# Changing a minibinder against a RidA family protein

The target is a RidA family protein from Aromatoleum.

Target sequence: MSEITRIGGNHRMSNVVRFQNVLYLAGQVPDKADAPFADQTREVLGKVENVLNANGSRKENILSAQIFITDMRHFQTMNEVWDQWVPDGHAPARATVEARLASPGKLIEVCVIAAVAD

Starting binder sequence: SKVEYGAYLIIQRLPNGKFTITFVFIEGGVMEVVPSLRQYTEEEVAELREWLEELDAELEEKRRKAEAQ

The predicted pose of the binder on its target:
């Protein structure tokens, strides 16, 4: 029996990797690169939640979130969207870095590690 | 009691004349350190300093509200 399960993606990368009760998500970016930052953030957080729900988890079970934004002037807007999304008492370990992302127009990327829900 | 609020830049000049910046935010005594992997021109640093002044005013207002009875 394999200890590691790989779900989705292509020959180069998996969308989700499960080891024991932990899920490792590929970085999530918005599809709508021309949308305002707040909308991109909502889209990315929605994509994270959808992936978790499809894999036996939910946003309350996020252990860590690594956030990349392309411009620190978006930081307050990111937090406003984030604070409305994060369930009370379930804030994950979070780190934010300003970095250029691989695709022009995509302003945020979120990398999540989560526990499988009971 | 005094609960710390603040926003700061840690700026380092590179040999090529550009800058790196690490952002530090303190809200309600909790520090969040946000490094940047960008290199900034002098003009961009000046723009960020102006932005930080606006943010610092917002954080000071939050501190006053948090200290209100």
């Amino acid at each position: 029996m394999s200890e590691i399960t790989r779900i989705g993606g292509n020959h180069r990368m998996s969308n989700v990797v499960r080891f024991q009760n932990v899920l490792y998500l590929a970085g999530q970016v918005p599809d709508k690169a021309d949308a305002p930052f707040a909308d991109q953030t909502r889209e990315v957080l929605g994509k994270v939640e959808n992936v978790l729900n499809a894999n036996g988890s939910r946003k309350e079970n996020i252990l860590s979130a690594q956030i990349f934004i392309t411009d620190m002037r978006h930081f307050q807007t990111m937090n406003e969207v984030w604070d409305q999304w994060v369930p009370d008492g379930h804030a994950p370990a979070r780190a934010t870095v300003e970095a250029r992302l691989a695709s022009p127009g995509k302003l945020i990327e979120v990398c999540v590690i989560a526990a499988v829900a009971d | 009691s005094k609960v710390e609020y603040g926003a700061y830049l840690i700026i380092q000049r590179l040999p090529n004349g550009k800058f790196t910046i690490t952002f530090v935010f303190i809200e309600g005594g909790v520090m969040e350190v946000v490094p940047s992997l960008r290199q900034y021109t002098e003009e961009e640093v000046a723009e960020l300093r102006e932005w930080l002044e606006e943010l610092d005013a917002e954080l000071e207002e939050k501190r006053r509200k948090a200290e209100a009875q």

Every structure and binding outcome here is a prediction from computer modeling, with nothing measured in the lab.

Round 1. The binder changes from E to H at position 32 and from L to F at position 37. With the starting design as the baseline, the pair sharply lowers predicted affinity. The binder's E32 had formed a salt bridge with target R94, while its loop residue L37 had rested against target V97 and A99. The variant cannot be placed reliably on the target. Losing the charge or crowding the loop could be responsible, but this round cannot separate the two.

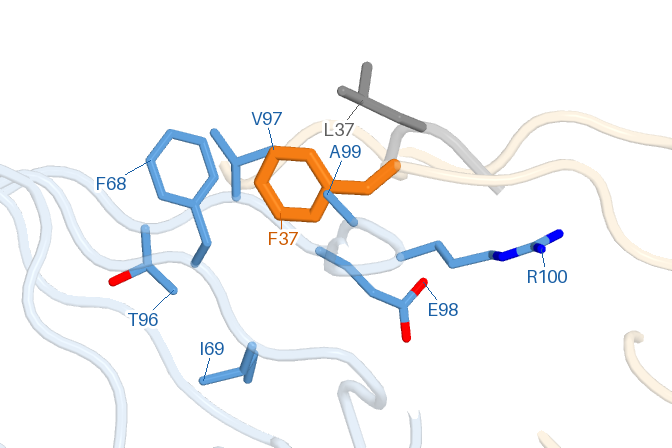
L to F at position 37, overlaid on the earlier pose near target V97, E98 and A99, with the old side chain gray, the new one orange and target residues blue. In every panel, a dashed line is a polar contact in that particular model; the text goes by what most predictions agree on, which may be fewer bonds.

Round 2. Once S to Q at position 36 is introduced, the modeled interaction weakens greatly. In the binder's loop, S36 had nestled against target E98 and hydrogen bonded to it. Glutamine can also form hydrogen bonds, yet no dependable binding arrangement emerges, which suggests that the site needs serine's small size.

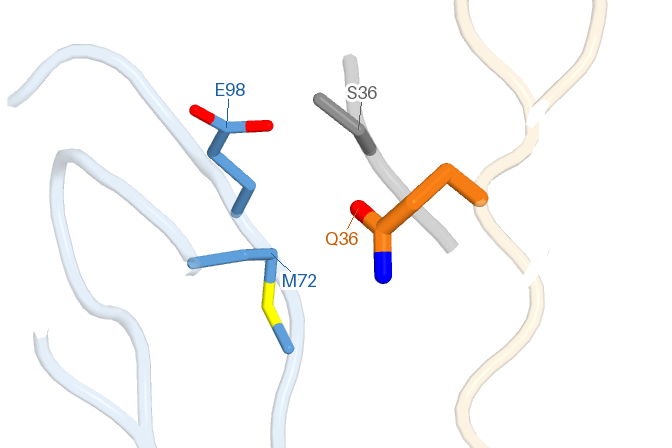
S to Q at position 36, with target M72 and E98.

Round 3. L to N at position 37 seems, in the prediction, to hurt binding badly. The binder's L37 had combined a backbone hydrogen bond to target E98 with nonpolar contacts to V97 and A99. With asparagine, the binder's placement becomes uncertain. A polar amide is probably a poor substitute on that greasy patch, and the starting design stays.

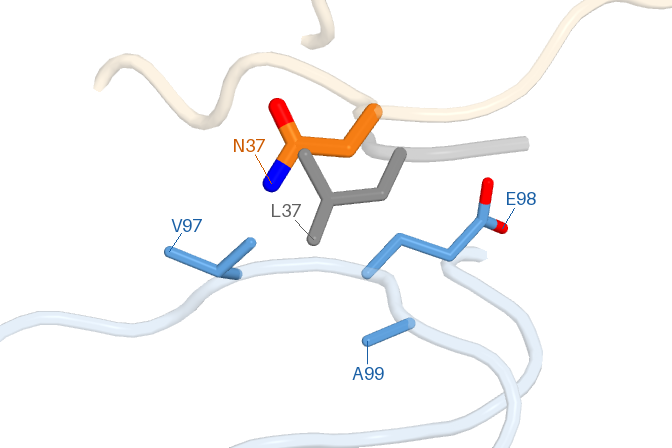
L to N at position 37, with target V97, E98 and A99.

Round 4. L to R at position 48 is predicted to make a much tighter binder than the starting design. From the binder's helix, leucine had simply leaned on target R73. Arginine keeps that contact and adds a salt bridge to target D71. The new charge pair apparently outweighs both the nearby positive charge of R73 and the loss of a hydrogen bond from binder E32 to target T96. R48 is carried forward.

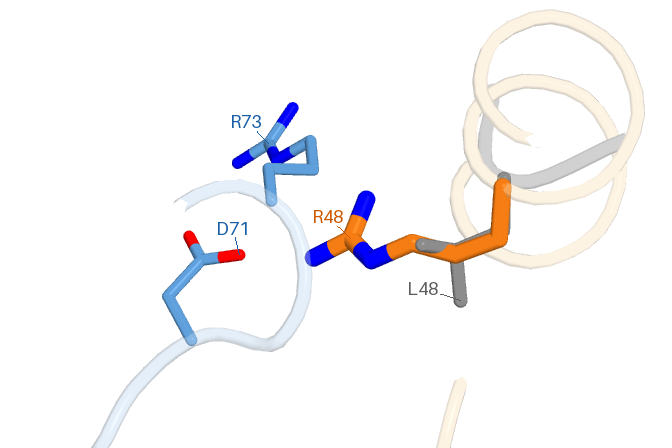
L to R at position 48, with target D71 and R73.

Round 5. Against the best design so far, F to Y at position 23 plus P to R at position 35 keeps predicted affinity near baseline. On the binder's second strand, either ring at 23 contacts target M72. On its third strand, R35 gives up proline's contact with target V97 but preserves the backbone hydrogen bond to E98, which may matter more than the side chain does. Neither change is kept.

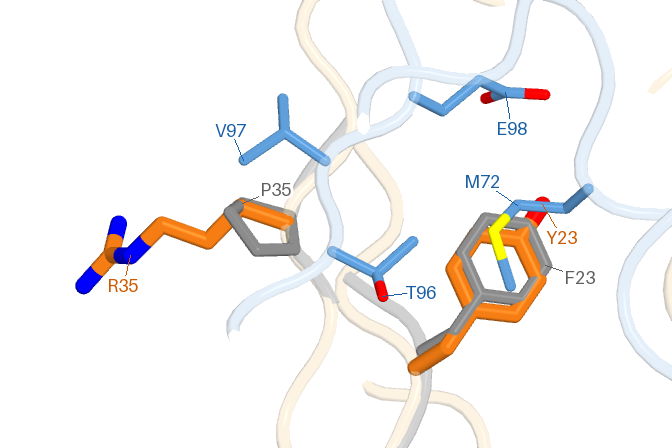
P to R at position 35 and F to Y at position 23, with target M72, V97 and E98.

Round 6. Once R to E at position 48 and L to S at position 55 are introduced, the computed interaction weakens. Binder E48 pairs with target R73 in place of the bridge to D71. Farther along the helix, S55 loses leucine's contact with target Q76, and in the loop binder R38 comes away from target E98. Either change could carry the cost, and both are dropped.

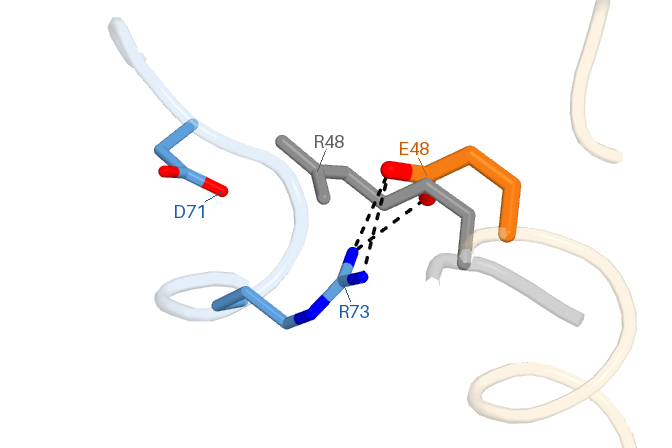
R to E at position 48, with target D71 and R73.

Round 7. L to Y at position 37, together with R to Y at position 48, seems to hurt predicted binding. Binder Y37 retains all of leucine's contacts, so a ring can fit there. Y48 still lies against target R73 and hydrogen bonds to it and to D71, but the salt bridge is gone. A neutral hydroxyl may be a weaker partner for D71, although the paired changes leave that unproven. L37 and R48 stay.

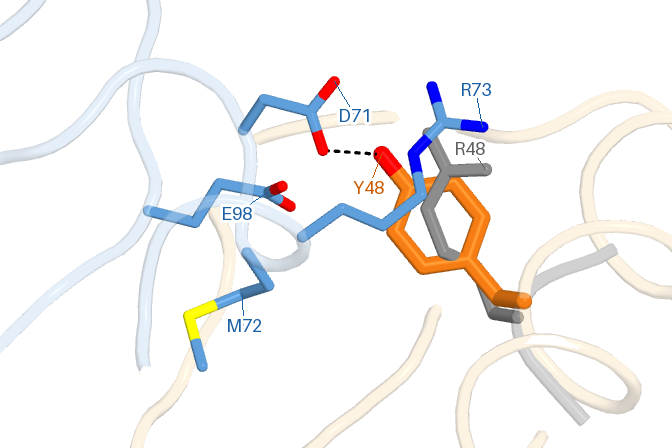
R to Y at position 48, with target D71, M72 and R73.

Round 8. S to H at position 36 is expected to make a far looser binder than the best design so far. Histidine only grazes target E98, and serine's hydrogen bond disappears. Binder R38 also loses its contact with E98, while contacts around target M72 and F75 rearrange. As with glutamine, a larger side chain seems unable to do serine's job, and the change is discarded.

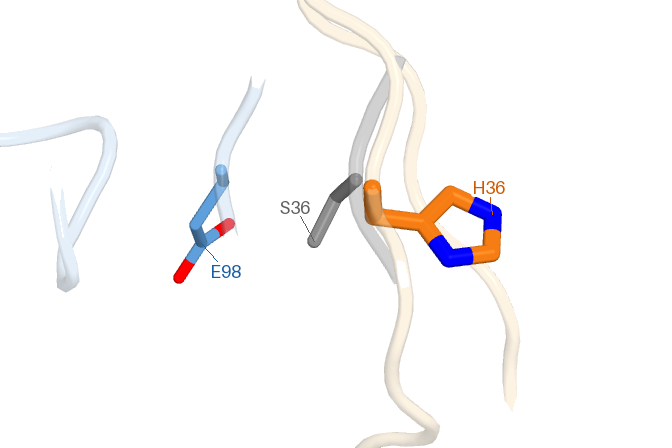
S to H at position 36, with target E98.

Round 9. Relative to the best design so far, F to Y at position 23 with E to K at position 47 leaves modeled affinity about level. Binder Y23 again sits against target M72. In the helix, E47 had made a salt bridge with target R73, which K47 hardly reaches. That a charge reversal passes so quietly suggests this bridge contributes little. Neither change is adopted.

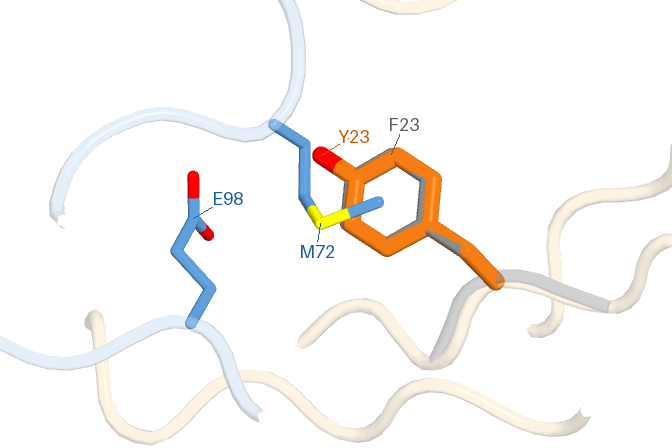
F to Y at position 23, with target M72 and E98.

Round 10. With F to R at position 23 in place, the predicted interaction weakens. Arginine keeps the contact with target M72, hydrogen bonds to its backbone and reaches F75. Binder I21 also picks up M72, but F25 and V34 lose it, and R48 loses its salt bridge to target D71. The local gains may be outweighed by these losses elsewhere, and F23 stays.

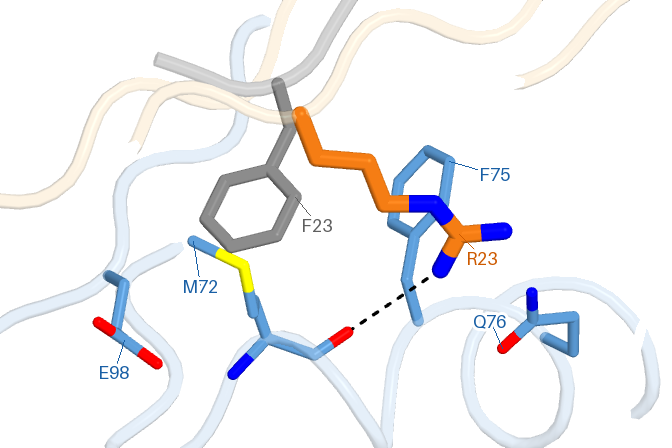
F to R at position 23, with target M72, F75 and Q76.

Round 11. I to F at position 10, along with V to T at position 33, seems to help binding in the model. Position 10, on the binder's first strand, has no stable contact with the target before or after, and position 33, on the third, only brushes target T96 in both versions. Their own contacts therefore do not explain the result. The effect may be indirect: binder I21 and R48 now meet target M72 in place of F25 and V34, and binder F23 gains target F75. Both changes are carried forward with R48, and neither can take the credit alone.

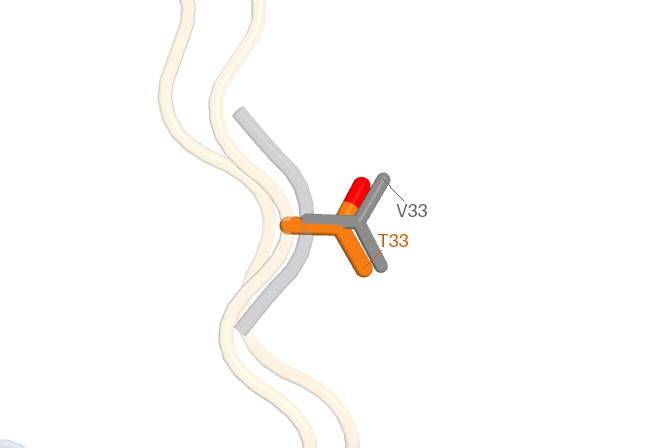
V to T at position 33, with no target residue near enough to draw.

Round 12. P to N at position 35 and S to R at position 36 together give a much looser predicted binder than the best design so far. Binder N35 loses the contact with target V97 but makes backbone hydrogen bonds to both T96 and E98. R36 scarcely touches target E98, and a new salt bridge from binder R38 to that residue does not rescue the design. The earlier single changes at 36 make the loss of serine the likelier cause. Both changes are set aside.

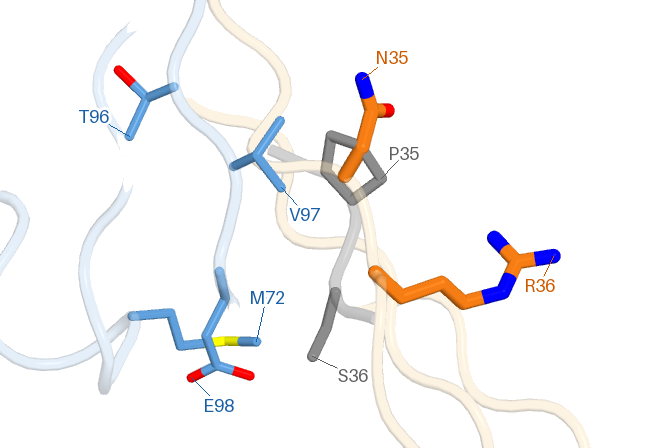
P to N at position 35 and S to R at position 36, with target T96, V97 and E98.

Round 13. With the best design so far as the baseline, E to K at position 32 lowers computed affinity. In that design, binder E32 lies against target F75, bridges to R94 and hydrogen bonds to T96. Lysine holds none of these contacts, plausibly because R94 repels it, and nearby nonpolar contacts shift as well. E32 is retained.

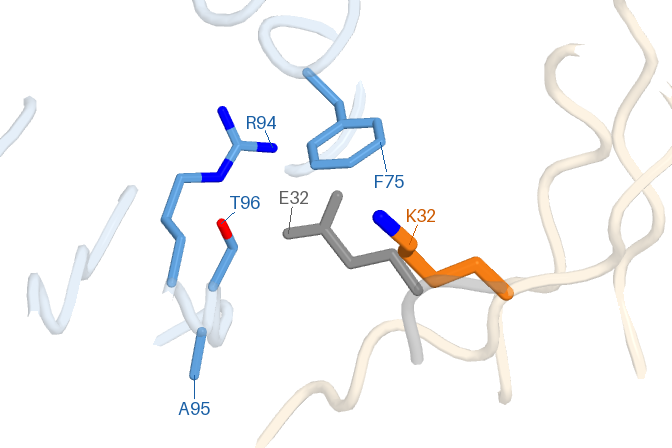
E to K at position 32, with target F75, R94 and T96.

Round 14. Once A to E at position 46 is introduced, the modeled interaction persists essentially unaltered. Neither side chain at this position in the binder's helix makes lasting contact with the target, so the added charge presumably has nothing to act on. The change is not kept.

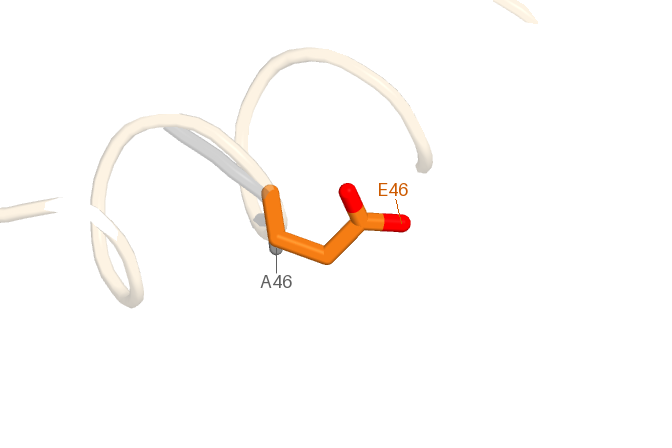
A to E at position 46, with no target residue within drawing range.

Round 15. A to E at position 46, now paired with E to A at position 53, seems not to matter for predicted binding. Both helix positions stay clear of the target before and after. Moving a negative charge between them appears to leave the interface alone, and the best design so far stands.

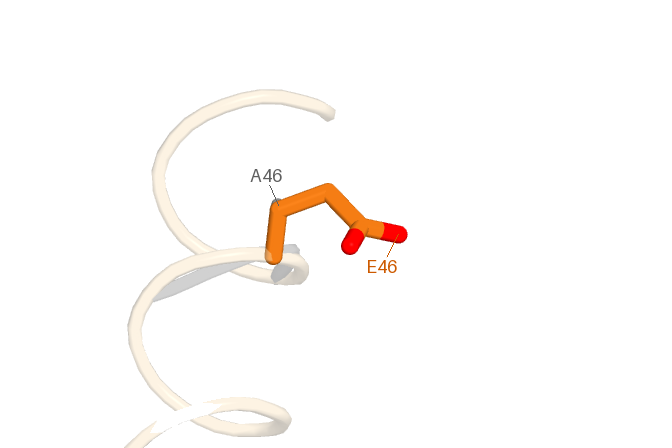
A to E at position 46, with no target residue close enough to appear.

Round 16. I to E at position 21 with E to K at position 47 is predicted to make a looser binder than the best design so far. Binder I21 had pressed against target M72, which E21 only skims. K47 gives up the bridge to target R73, and binder R48 loses M72, though R38 finds target T70 and R100. Since K47 was tolerated in round 9, the likelier problem is a charge replacing a nonpolar side chain beside methionine. Neither change is kept.

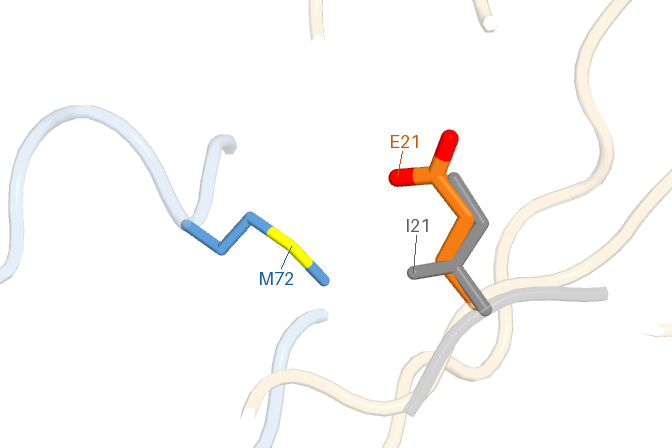
I to E at position 21, with target M72.

The best design overall comes from round 11 and carries I to F at position 10, V to T at position 33 and L to R at position 48. It is predicted to bind far better than the start, with a confidently modeled interface.

Final binder sequence: SKVEYGAYLFIQRLPNGKFTITFVFIEGGVMETVPSLRQYTEEEVAERREWLEELDAELEEKRRKAEAQ

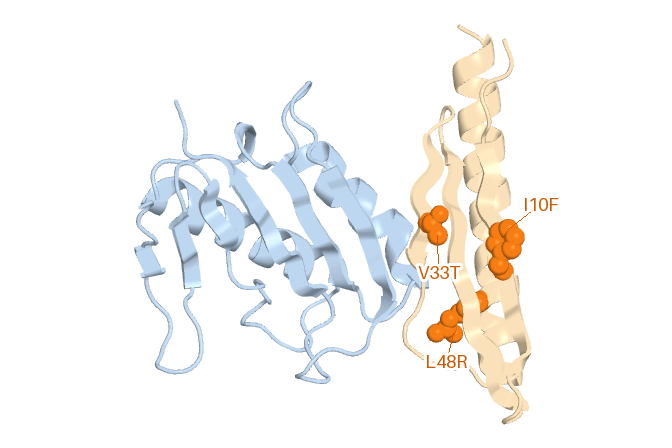
The whole final complex, with the target pale blue, the binder pale orange and the side chains that differ from the start as orange spheres.

Along the target's strand from R94 to A99, the predictions favor an acidic binder residue at 32 facing R94, a small hydrogen bonding serine at 36 facing E98, and a nonpolar leucine at 37 over V97 and A99. Binder V34 adds nonpolar contact, while Y40 and the backbones of 35 and 37 hydrogen bond to target E98.

Around the target's helix, they favor nonpolar or aromatic side chains at binder positions 21, 23 and 25 to cover M72 and F75, and arginine at 48 to reach D71. Binder W51 and L55 complete that face by contacting target Q76. F10 and T33 are favored as a pair, for reasons that remain unclear.

The predictions argue most strongly against larger side chains at binder position 36 and asparagine at 37. They also disfavor lysine at 32, arginine at 23 and, less certainly, an acid at 21 or giving up R48. The changes tried at 46 and 53, away from the target, make little predicted difference.